Engineer: The target is a pyridoxamine 5'-phosphate oxidase N-terminal domain-containing protein from Sphaerotilus.

Target sequence: MAPLTSSDAFSATPSLPLSRLDGELLTMLCARSTAALGTLTDSGEVSLSMVPYAIDTASGTFVILISGLAAHTRQLQAHPRASLLVCDSEDQADNVHALARVSLDVEADWPIVDSEDAQAASATYLARHPAAELLTQLPDFRWVRLRPLQARHVAGFGAARTLDQSRLSALIQNNPDQRRWI

Starting minibinder: MSSEDLLKEVEENKSEISKMKVDVFTKMAKESKSKSFKDMVKELVKAKDKESLPKLMEKLVETLGF

A model of the two together, with the target as the first chain:
Amino acid sequence: MAPLTSSDAFSATPSLPLSRLDGELLTMLCARSTAALGTLTDSGEVSLSMVPYAIDTASGTFVILISGLAAHTRQLQAHPRASLLVCDSEDQADNVHALARVSLDVEADWPIVDSEDAQAASATYLARHPAAELLTQLPDFRWVRLRPLQARHVAGFGAARTLDQSRLSALIQNNPDQRRWI
Amino acid sequence: MSSEDLLKEVEENKSEISKMKVDVFTKMAKESKSKSFKDMVKELVKAKDKESLPKLMEKLVETLGF
């Protein structure tokens, strides 16, 4: 197998066969639009907040829009390693102990204001959350990319697995139509 | 601008930024069907010219997913 070059690896990532569990994960991420965000306080304690998200399939990152007035913004700046938890709706599950969910270890990356990277993050987020468009006029709002490092996926009873960074990146980047398991 | 520069600028201009947020939230409230959001914005408008606005805005931002 020919090795991928470092500069082209993400644009040329080989397509991997989708398992049923991979399809279920992508379907859940597409159907949901909010996550619990886990950050560290200045004293090192765990803090939780809720963020709407969008997924940028070109970069394999989650995009969030956060305010300089919010505590999680300062926390994420001070400690860029964070966690996301996305759960399926309880209304769709008869047994909450097997509720489908994914927890992700992530690292925050801050697109430079007015850069092409920030414009791409903006387009991704607003396509999913158009009601947020006016917030982009506020000087304290920033785009943040949360780059997945590892995920623990529970699809149901007996269906737990870990996806490493390369597998998770390939899964997201090779499947831009996030509705494939409808 | 770095994320460290963001937090410094926000702190130095907190009152002005809070006033801008009231204006933006007011525009959003006109198009919203959420009664609780509209009620929140009404409280912000009442406080817009008061010295308490920045603290009120911080507390209310905590209730939003931003």

Analyst: All structures and outcomes here are computed, and none is confirmed by experiment.

Engineer: Does the binder's G65->F variant bind more tightly than the starting design?

Analyst: No, predicted binding is weaker. This loop glycine only grazes the target. Phenylalanine reaches target I66, A70, H72 and F141, and its backbone hydrogen-bonds to M50. But the pose shifts, and binder S3 loses target Q77 and W110. The ring may fit only by displacing the binder.

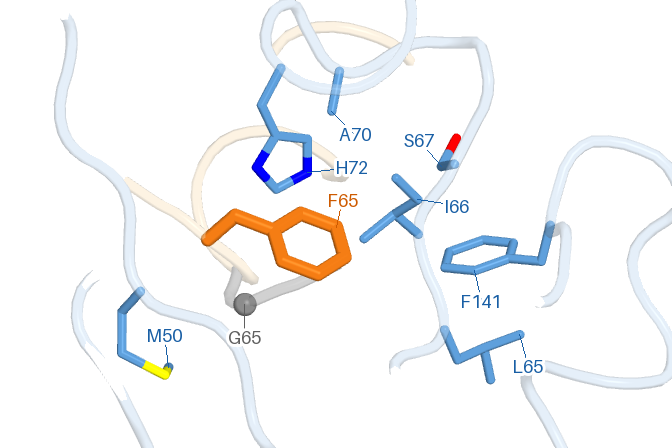
G65->F near target M50, H72 and F141, with the old side chain gray, the new one orange and target residues blue. Only one of the repeated predictions is pictured each time, with dashes for its possible hydrogen bonds; the description keeps to bonds found in a majority of the models.

Engineer: Is the binder worse after M28->L?

Analyst: Yes, it is predicted to bind far worse. In helix 1, methionine rests against target L134 and L135; with leucine, no reliable pose emerges. That greasy patch may need methionine's longer, flexible chain.

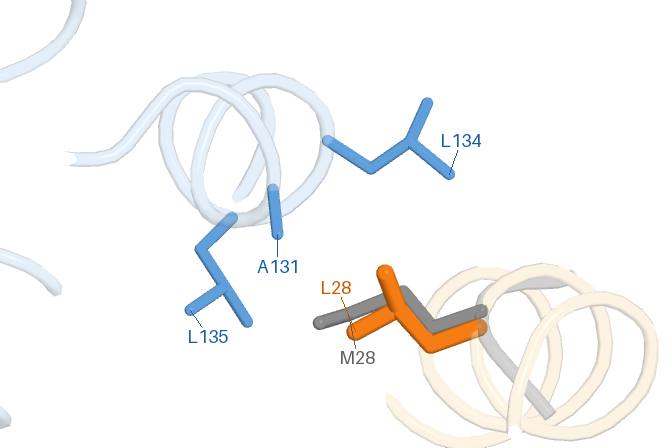
M28->L beside target A131, L134 and L135.

Engineer: What does L6->K do to affinity?

Analyst: It lowers predicted affinity. This helix 1 leucine lies against target D140 and R142. Lysine keeps R142 but trades D140 for V113, possibly placing like charges uncomfortably close.

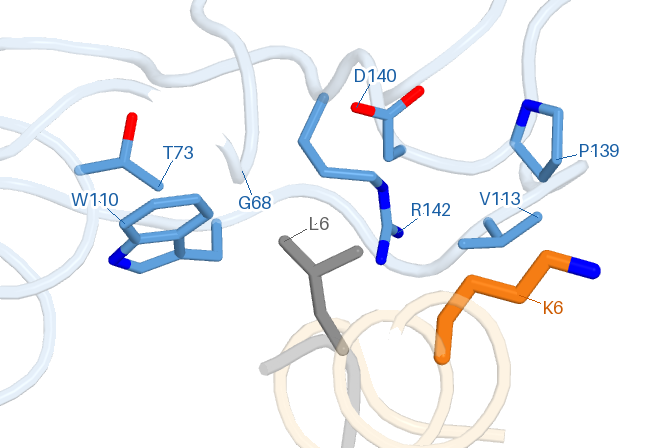
L6->K among target V113, D140 and R142.

Engineer: Is V61->I harmful or helpful?

Analyst: Neither, by prediction. Both side chains in helix 3 touch target L69 and A70, so the extra carbon finds no new partner. The starting design remains the current lead.

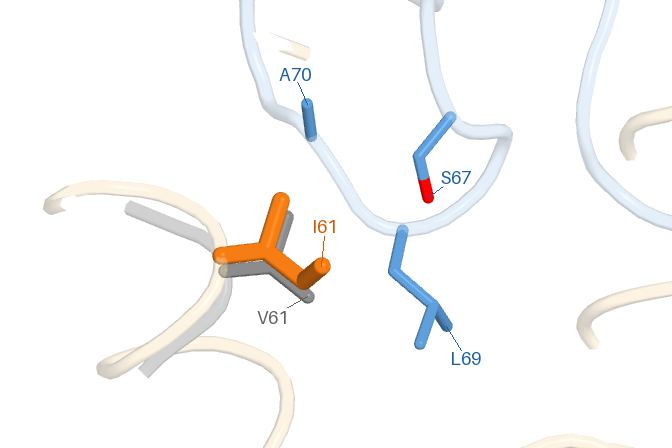
V61->I beside target S67, L69 and A70.

Engineer: Does K27->R tighten binding?

Analyst: No, modelled binding weakens. The helix 1 lysine skims target L134 and Q137, while arginine settles against L134. Binder S3 again loses target Q77 and W110, perhaps outweighing that gain.

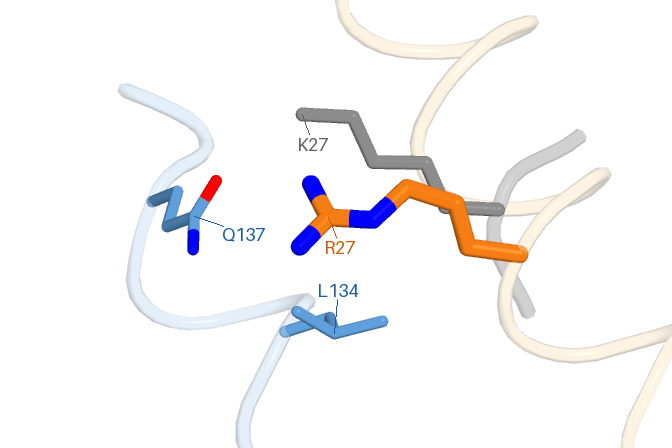
K27->R near target L134 and Q137.

Engineer: Does V24->I make a worse binder?

Analyst: Yes, it is expected to bind worse. This helix 1 valine nestles among target L134, L135 and L138. Isoleucine exchanges L135 for Q137, and binder S3 loses its contacts. The leucine cluster seems short of room.

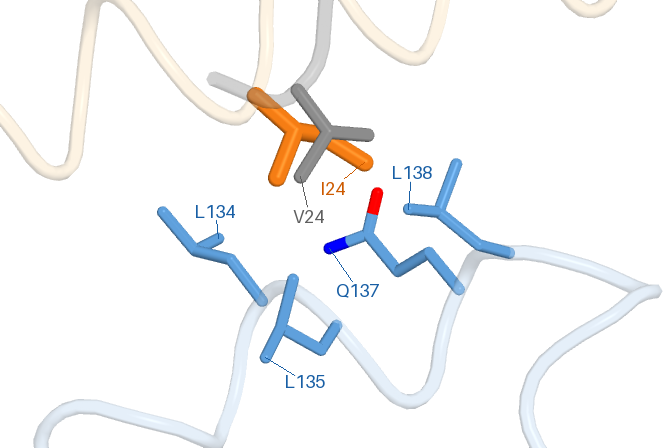
V24->I among target L134, L135, Q137 and L138.

Engineer: How does K21->S affect affinity?

Analyst: It raises predicted affinity greatly. The helix 1 lysine touches target L69 and L138 and forms a salt bridge with D140; serine keeps only L138. Meanwhile binder V61 gains target S67, and binder E62 meets A70 and hydrogen-bonds to the backbone of A71. Removing a long chain may let helix 3 settle closer. Binder S3 loses its hydrogen bond here too, so that loss alone need not spoil a design. This variant becomes the current lead.

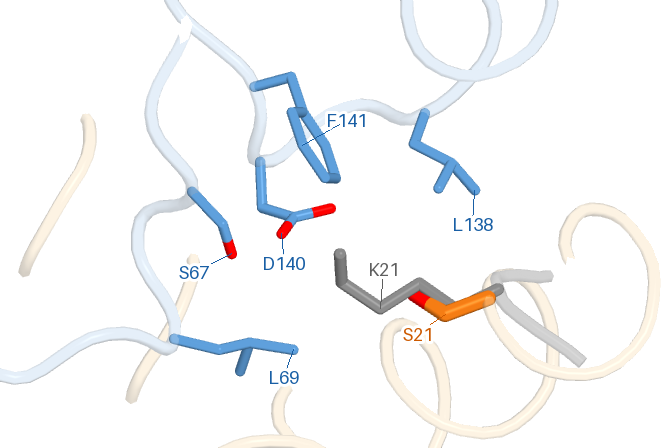
K21->S near target L69, L138 and D140.

Engineer: On that background, does V24->L help or harm?

Analyst: It harms predicted binding badly. Leucine keeps target L134 and L138 but loses L135, and binder E62 lets go of target A70 and A71. Both larger replacements miss L135, suggesting that valine's compactness matters.

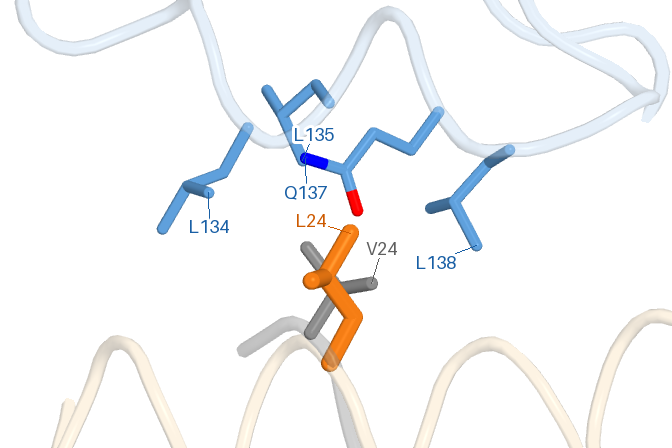
V24->L among target L134, L135 and L138.

Engineer: Does S3->Q bind more tightly than the current lead?

Analyst: No, predicted binding is essentially unchanged. At the start of helix 1, glutamine touches target Q77 and W110 just as serine does, and its amide finds no hydrogen bond.

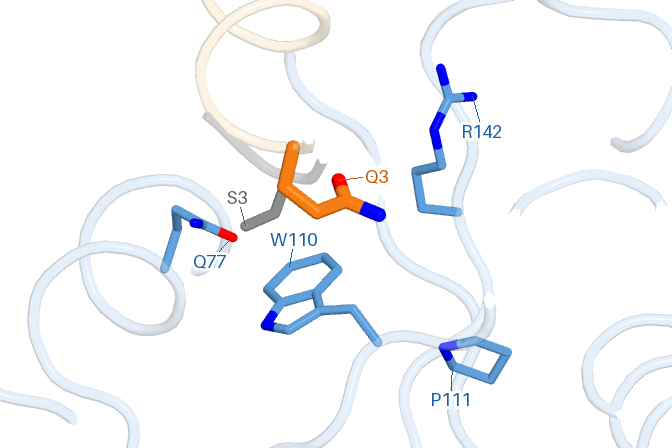
S3->Q near target Q77, W110 and R142.

Engineer: Is the binder worse with G65->P?

Analyst: Yes, the model has it binding worse. Proline presses against target M50 and P52, which glycine only brushes, but binder M57, V61 and E62 each lose a contact along target S67 to A70. Together with the phenylalanine result, this suggests the loop needs glycine's small size or flexibility.

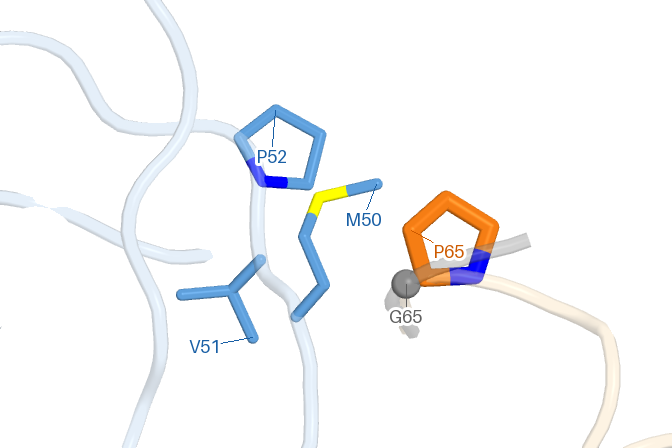
G65->P beside target M50, V51 and P52.

Engineer: What happens to affinity with F25->R?

Analyst: Predicted affinity falls sharply. This helix 1 phenylalanine leans on target L135, and the arginine variant cannot be placed with confidence. A charged group is probably a poor substitute against leucine.

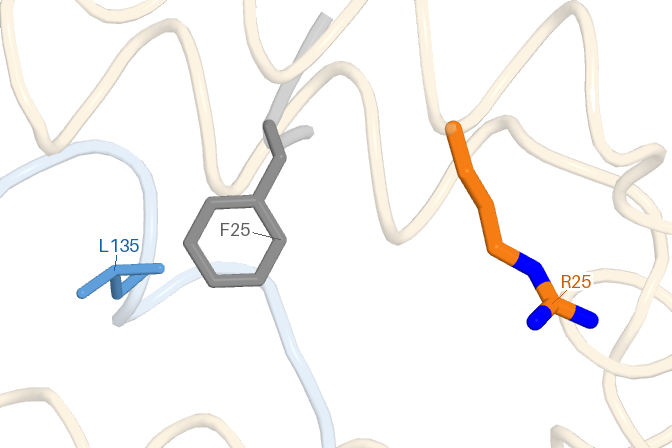
F25->R laid onto the earlier design's pose, beside target L135.

Engineer: Is E4->S helpful or harmful?

Analyst: Apparently neither, in the predictions. Both residues only graze target Q77 from helix 1, so little seems to depend on this charge.

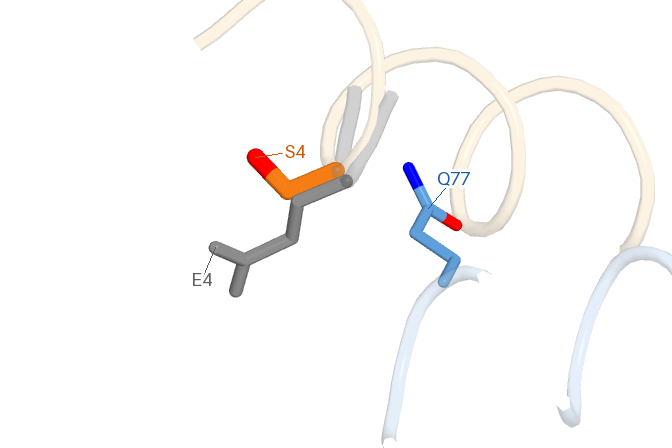
E4->S near target Q77.

Engineer: Does S18->T strengthen binding?

Analyst: No, computed binding holds steady. In helix 1, threonine's methyl firms up a marginal contact with target L69, which binder E58 also reaches, but without meaningful benefit. The current lead still carries only K21->S.

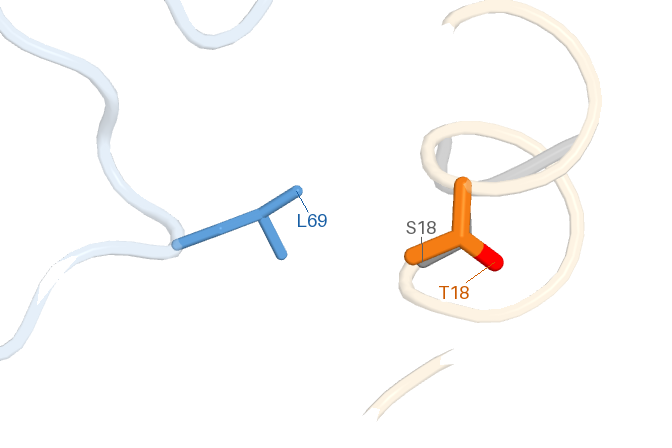
S18->T beside target L69.

Engineer: Does E9->F leave the binder worse?

Analyst: No, it is predicted to bind better. The helix 1 glutamate has no lasting target contact, whereas phenylalanine lies against target P139. Aromatic rings pair well with proline, which may explain the gain. Binder E58 also reaches target L69, though that brought no clear benefit with S18->T. The mutation joins K21->S in the current lead.

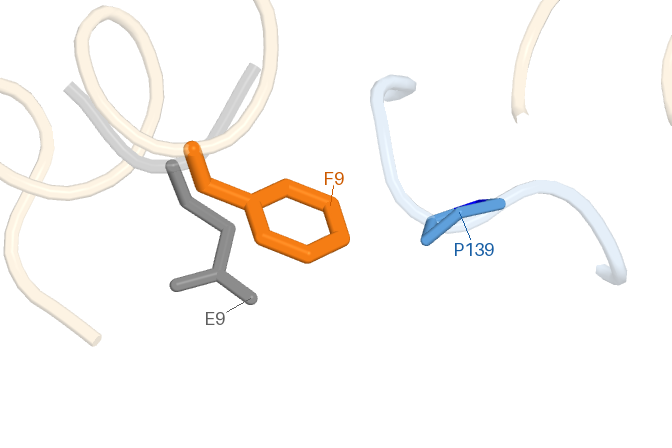
E9->F beside target P139.

Engineer: What does F25->G do to affinity?

Analyst: It lowers predicted affinity drastically, leaving no trustworthy pose. Glycine removes the ring that meets target L135 and may also loosen the helix. With arginine faring similarly, this position appears to need hydrophobic bulk.

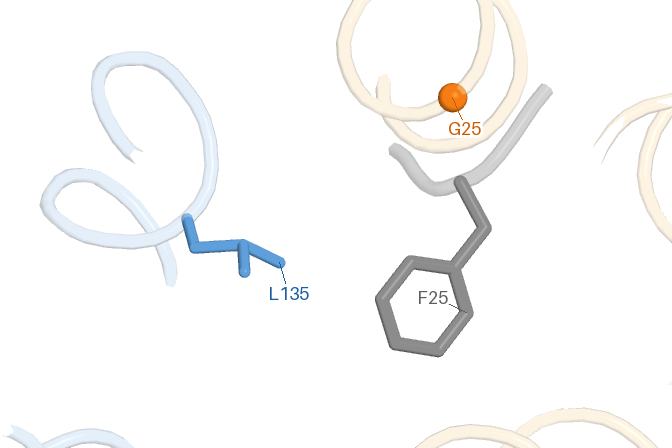
F25->G near target L135.

Engineer: Is L64->V harmful or helpful?

Analyst: Harmful, the prediction says. This helix 3 leucine lightly touches target M50 and P52, while valine makes no steady contact. Binder M57 and V61 also lose target L69 and S67, respectively. Valine is shorter and less suited to helices, so it may unsettle this one.

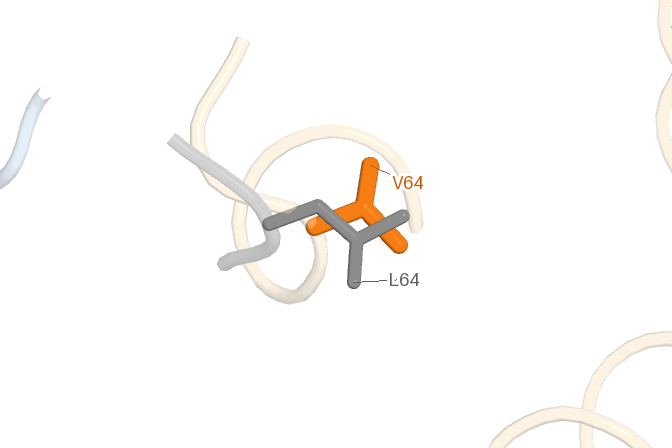
L64->V, with no target residue close enough to be drawn.

Engineer: Does S3->N bind more tightly than the current lead?

Analyst: Yes, predicted binding is tighter. Asparagine keeps serine's contact with target W110 and hydrogen-bonds to R142 and the backbone of P111, while its own backbone bonds to Q77. Binder L6 also gains target G68. Since glutamine brought no gain, the shorter amide probably has the reach these partners need. This mutation is kept.

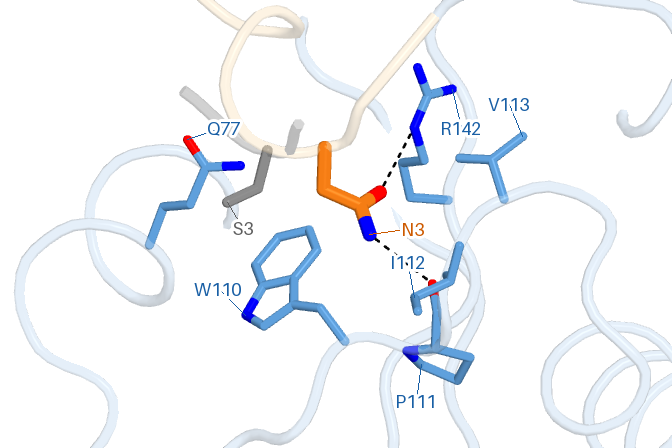
S3->N among target Q77, W110, P111 and R142.

Engineer: Which design is best overall?

Analyst: The one carrying S3->N/E9->F/K21->S. It is predicted to bind far better than the start, with a confidently modelled interface.

Final sequence: MSNEDLLKFVEENKSEISKMSVDVFTKMAKESKSKSFKDMVKELVKAKDKESLPKLMEKLVETLGF

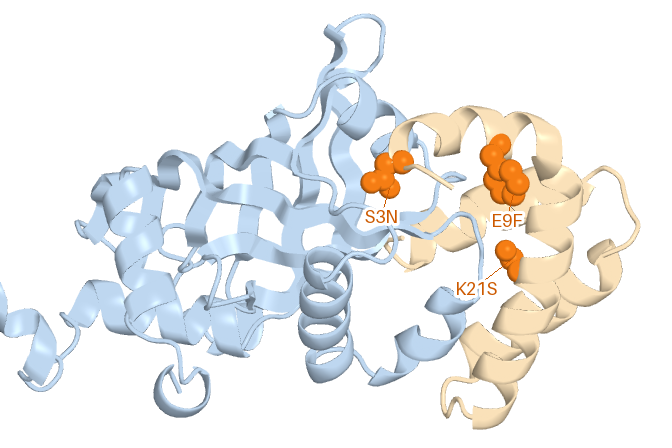
The final complex, with the target pale blue, the binder pale orange and side chains that differ from the start as orange spheres.

Engineer: What does this target want from a binder?

Analyst: The predictions favor closely fitted hydrophobic side chains against target L134, L135 and L138: compact valine at binder position 24, phenylalanine at 25 and methionine at 28. They also favor an aromatic at 9 against target P139, leucine at 6 beside target D140 and R142, small serine at 21, and asparagine at 3 for hydrogen bonds to target P111 and R142.

Binder V10, K14, I17, M57 and V61 surround target L69, and binder F66 meets target L65, L135 and F141. Of these, only position 61 is varied, and it accepts isoleucine. Binder positions 4 and 18 also tolerate the changes tried.

The predictions argue against enlarging binder V24, replacing F25 with arginine or glycine, swapping M28 for leucine, or shortening L64. They likewise disfavor lysine at 6, arginine at 27, and bulk or rigidity at G65. A new local contact, or even a salt bridge, seems worthwhile only if the rest of the binder still sits well.